The target is a Cupin type-2 domain-containing protein from the TACK group.

Target sequence: MQVSKGPDPATVASNVYTLLMENDRVRVFDVHFKPGATAKMHWHPDHLGYVLKGGKLELTMKDGTINKLEVSTGKTFFLESQTHEAVNTGKTDVHLIVTELKR

Starting nanobody, numbered sequentially along the chain: QVQLVESGGSLVQPGGSLRLSCAASGRTSDLNNMGWFRQAPGKEREFVAAITLDINFKNYADSAKGRFTLSRDNTKNTVYLQMNSLKPDDTAVYYCAATRGLGDSFRRSAYDYWGQGTQVTVSS

Structure prediction before any mutation:
Amino acid sequence: MQVSKGPDPATVASNVYTLLMENDRVRVFDVHFKPGATAKMHWHPDHLGYVLKGGKLELTMKDGTINKLEVSTGKTFFLESQTHEAVNTGKTDVHLIVTELKR
Amino acid sequence: QVQLVESGGSLVQPGGSLRLSCAASGRTSDLNNMGWFRQAPGKEREFVAAITLDINFKNYADSAKGRFTLSRDNTKNTVYLQMNSLKPDDTAVYYCAATRGLGDSFRRSAYDYWGQGTQVTVSS
């Protein structure tokens, strides 16, 4: 059972995160970054991503370190629980489905 | 089946730099993570750094942050570990690891494939 350890993306990053469905196992978001869009610092439990439209994202982690991502259309990934800010640093939209795992 | 081949381990002076390479061959298109672990004599194999290949997300152990940089060659199945400001405490055998699994990237039990290791020695 994962307890929230930071800001909820549904609240602080609603410009990017749109809730699609939720049950006692998962929470699923449509995640859409227009060029330059920022998802403010938010927390995820362990989560999966599926890339609908790829591009460049820059993550600033809670400890200040920078991850420059290149996400490719059609790819799936898994990331451990983390807190980060995300910015679309590219010139095209970036679109993903993100699934948070509750337990 | 995946084979991992490390190279670049050497003897260096404190404060020096080394670049380790790990080339992956075989069925590599569905690998999820590649990374580096190290093992000093008498110690457990410990996480150093890993990359989530499909998105280029890099994770570092606290001991590596600021000194080591993980990178990859997008046209080859090769990851690199640039090690700067080396200290005697960095002396270890460095192992490349890879997995198709989804899970904790910092746990050695999450990795299915391992290289033979390359020795890094930082003279005191």
């Amino acid at each position: 059972m994962q307890v929230s350890k930071g800001p909820d993306p549904a609240t602080v990053a609603s410009n990017v995160y749109t809730l699609l469905m939720e049950n006692d196992r998962v929470r699923v978001f449509d995640v859409h970054f227009k060029p330059g869009a920022t998802a403010k610092m938010h927390w995820h439990p362990d989560h999966l991503g599926y890339v609908l439209k790829g591009g460049k994202l820059e993550l600033t982690m809670k400890d200040g370190t920078i991850n420059k991502l290149e996400v490719s259309t059609g790819k799936t990934f898994f990331l451990e629980s983390q807190t980060h800010e995300a910015v679309n640093t590219g010139k095209t939209d970036v679109h993903l489905i993100v699934t948070e795992l509750k337990r | 089946q995946v084979q991992l081949v490390e190279s670049g381990g050497s003897l260096v002076q404190p404060g020096g730099s080394l670049r380790l390479s790990c080339a992956a061959s075989g069925r590599t298109s569905d690998l999820n993570n590649m990374g580096w672990f190290r093992q000093a004599p008498g110690k457990e194999r410990e996480f150093v750094a890993a990359i989530t290949l499909d998105i280029n997300f890099k994770n570092y152990a606290d001991s590596a942050k600021g000194r080591f940089t993980l990178s990859r060659d997008n046209t080859k199945n090769t990851v690199y570990l640039q090690m700067n400001s080396l200290k005697p405490d960095d002396t270890a055998v460095y192992y490349c690891a890879a997995t198709r699994g989804l899970g904790d990237s910092f746990r050695r039990s999450a990795y299915d494939y391992w290289g033979q290791g390359t020795q890094v020695t930082v003279s005191s």

All structures and binding effects here are computed predictions, and none comes from an experiment.

Q: Binder T52 only grazes target F77, F78 and L79, while binder K58 hydrogen-bonds through its backbone to target N67. Is the T52V+K58T variant predicted to out-bind the starting design?

A: No, it roughly ties. V52 stays at the fringe, and T58 keeps the backbone bond and adds another to target N67, with no evident net benefit. The starting design remains the current lead.

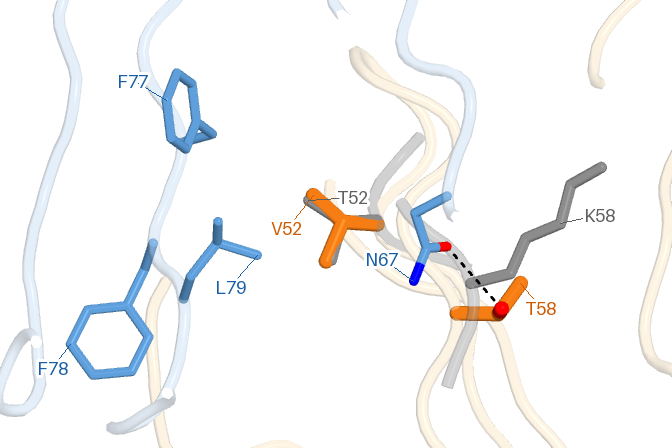
T52V+K58T beside target N67, F77, F78 and L79, with old side chains gray, new ones orange and target residues blue. These views use one predicted model apiece and draw its polar contacts as dashes; the description keeps to bonds found in a majority of the models.

Q: Binder S105, in CDR3, bonds to target E80 through both backbone and side chain. Is T52R+S105V, which also changes the lightly engaged T52, a predicted improvement over the current lead?

A: No, it is a long step backward. R52 forms a salt bridge with target E80 and bonds to the backbone of F78, but V105 has no hydroxyl to offer, and binder I55 loses its backbone bond to target E70. Fitting in a long arginine may disturb CDR2, though either mutation could be responsible.

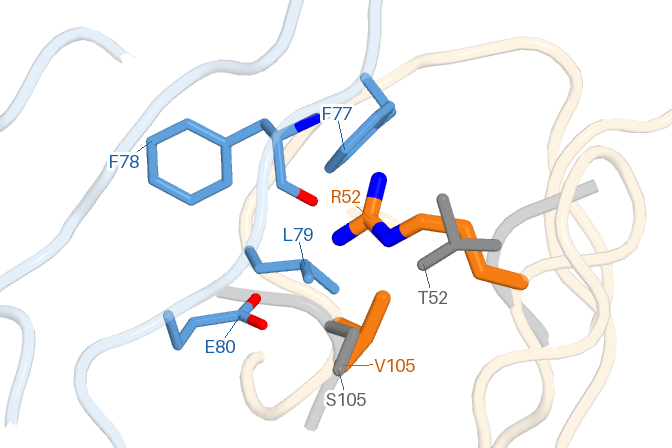
T52R+S105V with target F77, F78, L79 and E80.

Q: Binder D54, in CDR2, rests against target K75. Should D54W go into the affinity-maturation round?

A: No, it seems to undermine predicted binding. W54 spreads over target V71, S72, K75, T76 and F77 and bonds to the T76 backbone, but binder I55 loses contact with target V71. The large ring may gain its contacts at its neighbor's expense.

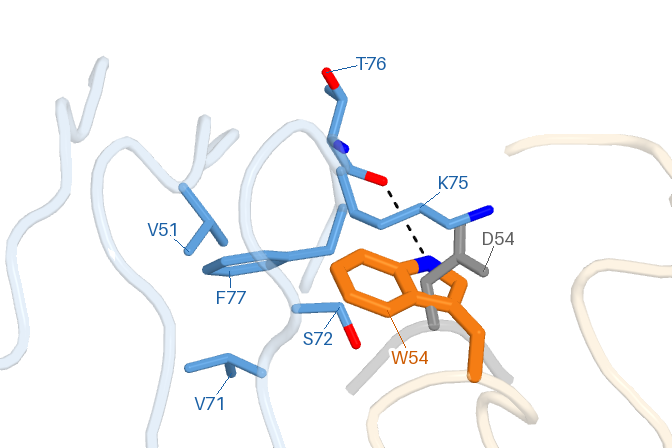
D54W among target V51, V71, S72, K75, T76 and F77.

Q: In CDR3, binder D104 lies near the acidic target residues D46 and E80, and binder F106 leans on E80. Can D104S+F106R out-bind the current lead in the model?

A: Yes, it can, and it becomes the current lead. S104 and the backbone of R106 both hydrogen-bond to target E80, and binder L102 gains contact with target T76 and F77. Removing a negative charge and adding a positive one probably suits this acidic patch, although the two contributions cannot be separated.

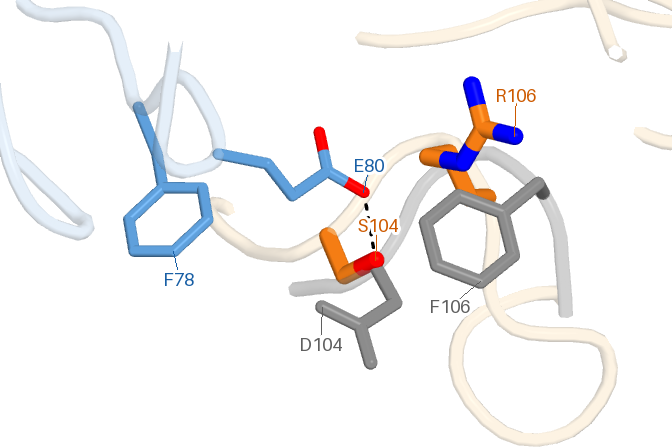
D104S+F106R next to target F78 and E80.

Q: Binder T52 still skims target F77, F78 and L79, and binder K58 holds target N67 by its backbone. Is T52V+K58H expected to improve on the current lead?

A: Yes, it is an improvement, and both mutations are carried forward. Their own contacts hardly change, so they do not explain the gain. Elsewhere, binder D54 gains a backbone bond to target S72 and binder S105 loses its side-chain bond to target E80. CDR2 may be settling into a better position.

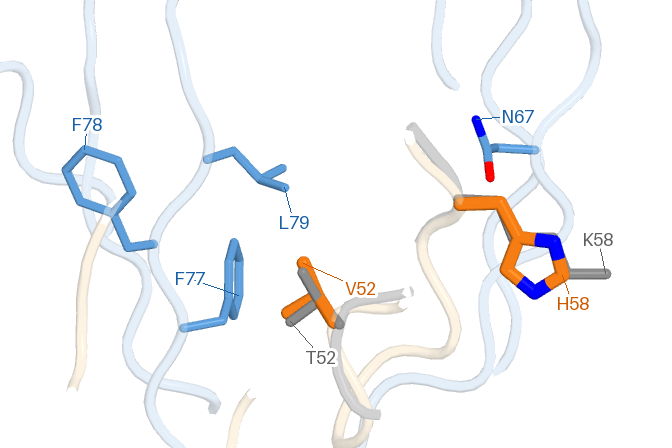
T52V+K58H with target N67, F77, F78 and L79.

Q: Binder D54 now bonds to target S72 and touches K75, while binder N56 only brushes the target strand from N67 to E70. Should D54L+N56Y go into affinity maturation?

A: No, it seems to undermine predicted binding badly. Y56 lies against target E70, but L54 loses the S72 bond and makes little contact. Binder L102 also comes away from target L48, F77 and F78, suggesting that the disturbance reaches CDR3.

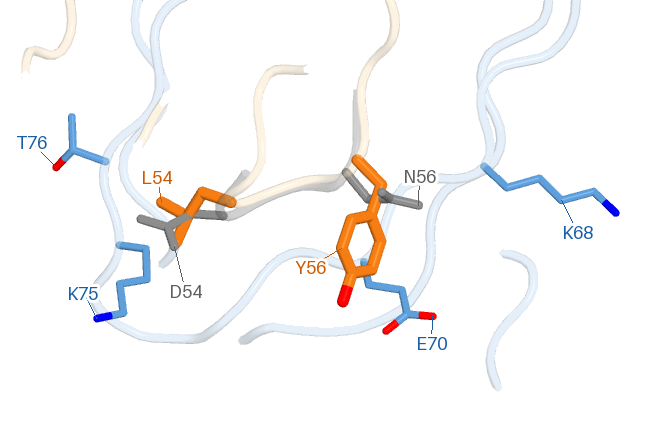
D54L+N56Y near target K68, E70, K75 and T76.

Q: Binder V52 sits just at the edge of target F77, F78 and L79. Can the V52L variant out-bind the current lead, as modelled?

A: No, it falls short. L52 does reach target L79, but binder L102 loses target L48 and F78. The longer side chain may act as a wedge, holding CDR3 off its hydrophobic patch.

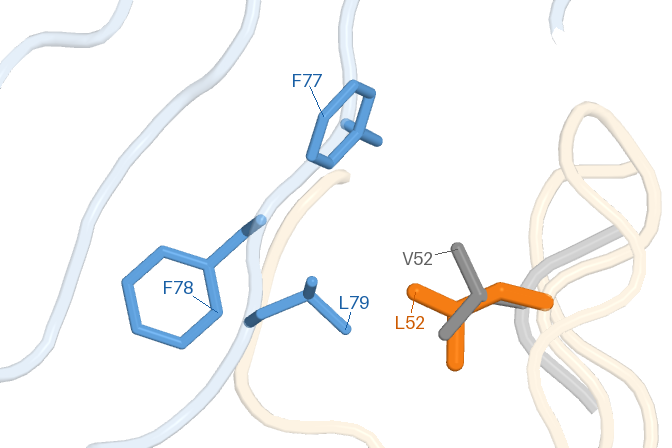
V52L facing target F77, F78 and L79.

Q: Is D54V, which replaces the binder aspartate that contacts target S72 and K75, a predicted improvement over the current lead?

A: No, it is on par, and the current lead keeps D54. V54 trades those contacts for packing against target F77. The negative charge appears dispensable, and a compact side chain seems easier to accommodate here than tryptophan.

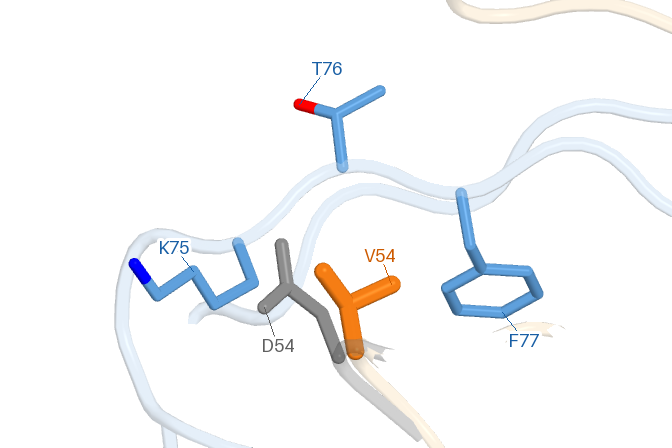
D54V with target K75, T76 and F77.

Q: Binder F57 nestles among target L59, M61, N67, L69, L79 and Q82, while its neighbor N56 makes only slight contact. Should N56H+F57W go into affinity maturation?

A: No, it seems to weaken predicted binding greatly. W57 touches the same residues and H56 merely grazes target E70, but the backbone bonds from binder D54 to target S72 and binder I55 to target E70 disappear. The added bulk of one or both may pry CDR2 from the target strand.

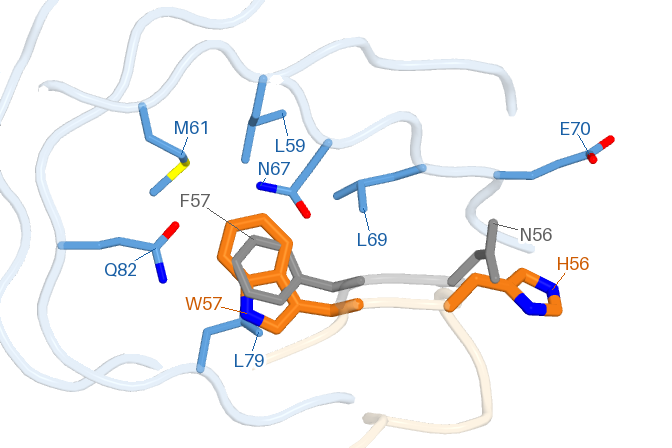
N56H+F57W with target L59, M61, N67, L69, E70, L79 and Q82.

Q: Binder D54 contacts target S72 and K75, and binder S104 hydrogen-bonds to target E80. Is D54Y+S104Y predicted to out-bind the current lead?

A: No, it falls short. Y54 keeps target K75 but loses the S72 bond. Y104 bonds to target D46 and lies against F78 and E80, while binder L102 loses target L48 and F78. New aromatic contacts again seem to displace useful ones.

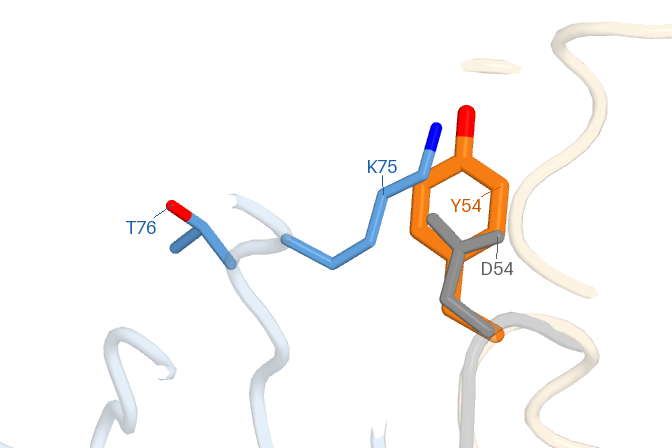
D54Y beside target K75 and T76.

Q: Binder I55 pairs its backbone with target E70 and packs against V71, F77 and L79, next to where binder D54 meets target S72 and K75. Is D54E+I55E a modelled improvement over the current lead?

A: No, it is a major step backward. The prediction finds no reliable binding arrangement, so there are no new contacts to read. Placing a charged glutamate against the hydrophobic surface that I55 covered is a plausible cause, but D54E may contribute.

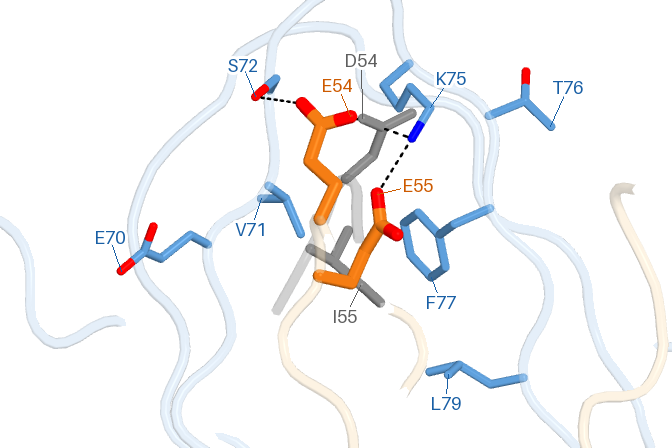
D54E+I55E with target E70, V71, S72, K75, T76, F77 and L79.

Q: Binder F57 fills the largely hydrophobic site around target L59, M61, L69 and L79, and binder S104 bonds to target E80. Should F57L+S104W go into affinity maturation?

A: No, it seems to undermine predicted binding severely, and this variant cannot be placed on the target with confidence either. Leucine might underfill the site, and tryptophan might crowd target E80, but both explanations are conjecture.

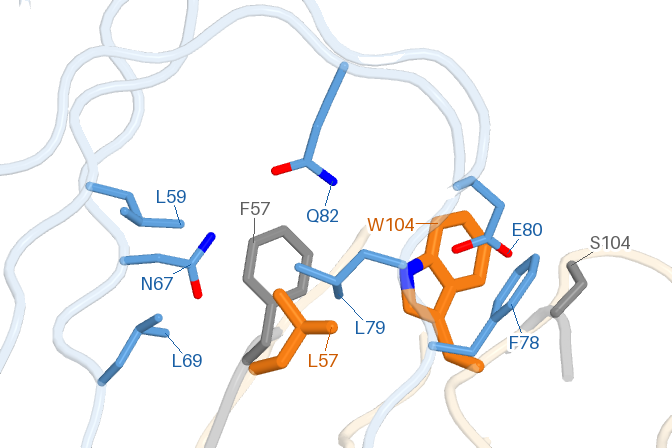
F57L+S104W laid onto the earlier design's pose, with target L59, N67, L69, F78, L79, E80 and Q82.

Q: Binder D54 has a backbone bond to target S72 and rests on K75. Can the D54N variant out-bind the current lead in the prediction?

A: Yes, it can, and it takes over as the current lead. N54 keeps those contacts, pairs backbone to backbone with target S72, and bonds to the backbone of T76. Asparagine is about the size of aspartate, but its amide can donate a hydrogen bond, which probably lets it engage the target backbone without crowding binder I55.

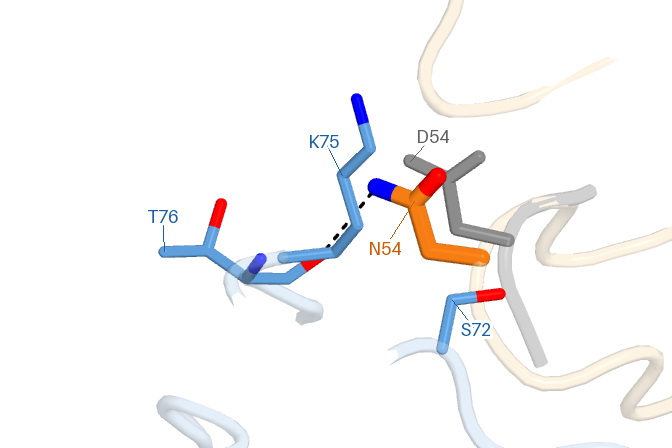
D54N with target S72, K75 and T76.

Q: Binder S104 both touches and hydrogen-bonds to target E80. Is S104V expected to be an improvement over the current lead?

A: No, it is a large step backward. V104 packs against target F78 and E80 but cannot make the side-chain bond, and binder L102 loses target L48 and F78. Binder S105 regains its side-chain bond to target E80, evidently without compensating. Position 104 seems to need a small, neutral hydrogen-bond donor.

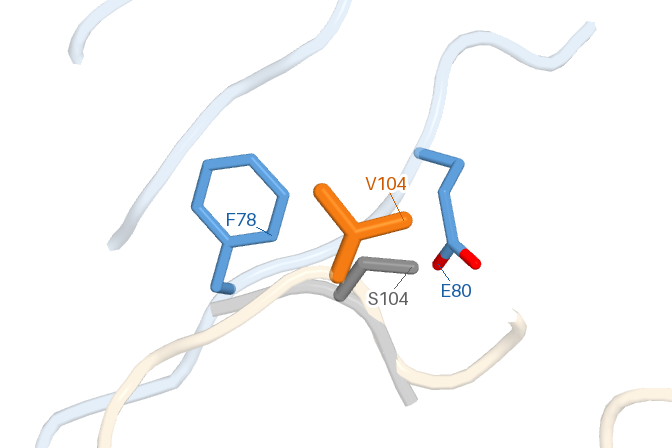
S104V against target F78 and E80.

Q: Binder L102 covers target L48, T76, F77 and F78, and binder F57 occupies the site lined by target L59, M61, N67, L69, L79 and Q82. Should F57M+L102N go into affinity maturation?

A: No, it seems to cut predicted binding sharply. M57 keeps most contacts but misses target Q82, while N102 exchanges its packing for a hydrogen bond to target T76. A new salt bridge from binder R106 to target E80 does not rescue the variant. Lost hydrophobic burial is the likely cost, though both positions changed together.

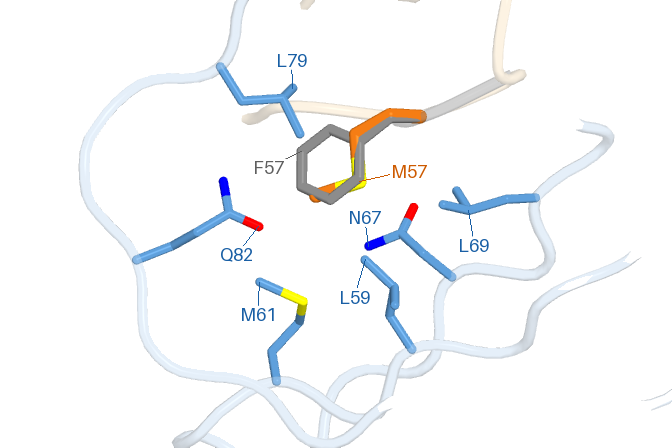
F57M among target L59, M61, N67, L69, L79 and Q82.

Q: Binder H58 bonds through its backbone to target N67, and binder G103 scarcely meets target F78. Is H58Y+G103Y predicted to out-bind the current lead?

A: No, it falls short. Neither tyrosine adds a contact, and although binder S104 now touches target F78, binder N56 loses a bond to the target K68 backbone. Giving up glycine's flexibility might also strain CDR3, but the contacts leave the cause uncertain.

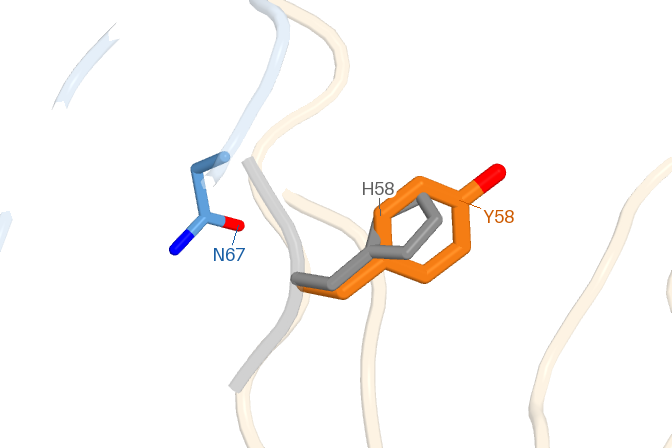
H58Y beside target N67.

Q: Binder L102 lies across target L48, T76, F77 and F78, with binder G103 at the margin of F78. Is L102W+G103V a predicted improvement over the current lead?

A: No, it is a big step backward. W102 retains only target L48 and F78, V103 adds nothing, and binder N54 loses its bonds to target S72. A larger ring or a stiffer loop may keep the two binder loops from seating together.

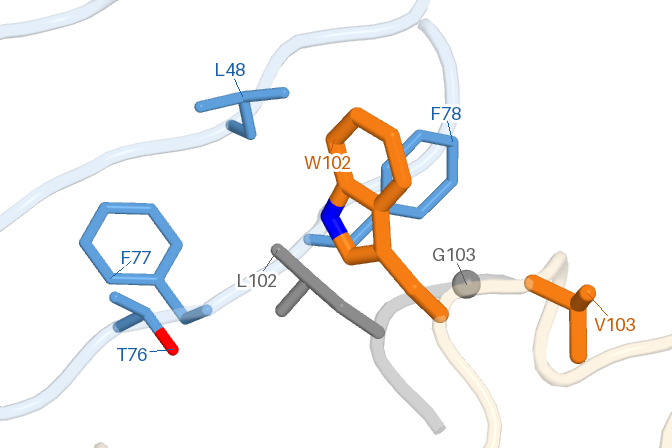
L102W+G103V with target L48, T76, F77 and F78.

The best design overall carries T52V+D54N+K58H+D104S+F106R. It is predicted to bind far better than the starting nanobody, with a confidently modelled interface.

Final sequence: QVQLVESGGSLVQPGGSLRLSCAASGRTSDLNNMGWFRQAPGKEREFVAAIVLNINFHNYADSAKGRFTLSRDNTKNTVYLQMNSLKPDDTAVYYCAATRGLGSSRRRSAYDYWGQGTQVTVSS

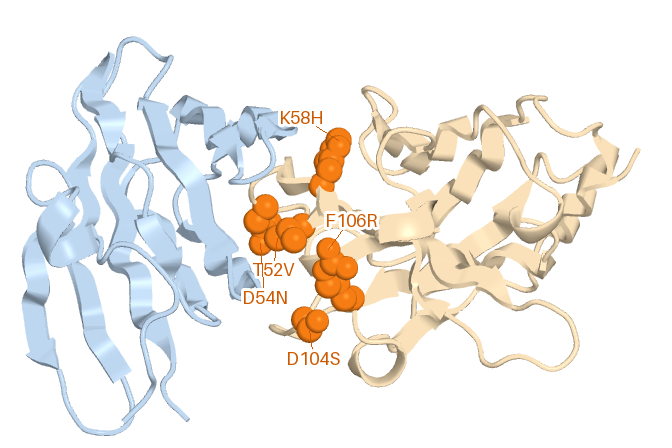
The whole final complex, with the target pale blue, the binder pale orange and side chains that differ from the start as orange spheres.

The predictions favor a binder whose CDR2 runs along the target from N67 to S72, held by hydrogen bonds from binder positions 54, 55, 56 and 58. Asparagine does best at 54, and valine at 52 paired with histidine at 58 suits the loop. Binder I55, F57 and L102 supply the hydrophobic core: I55 on target V71, F77 and L79, F57 among target L59, M61, L69 and L79, and L102 on target L48, F77 and F78. Every variant altering one of them fares much worse, though always alongside a second mutation. Around target E80, the predictions favor a small polar serine at binder 104, together with S105 and R106. In the framework, binder K65 keeps a salt bridge to target D63.

They disfavor bulky side chains at binder 52 and 54, an acidic or hydrophobic residue at 104, and probably any charge at 55 or replacement of G103. Extra contacts tend not to pay in these models when they cost CDR2 its backbone bonds or lift binder L102 off target L48 and F78.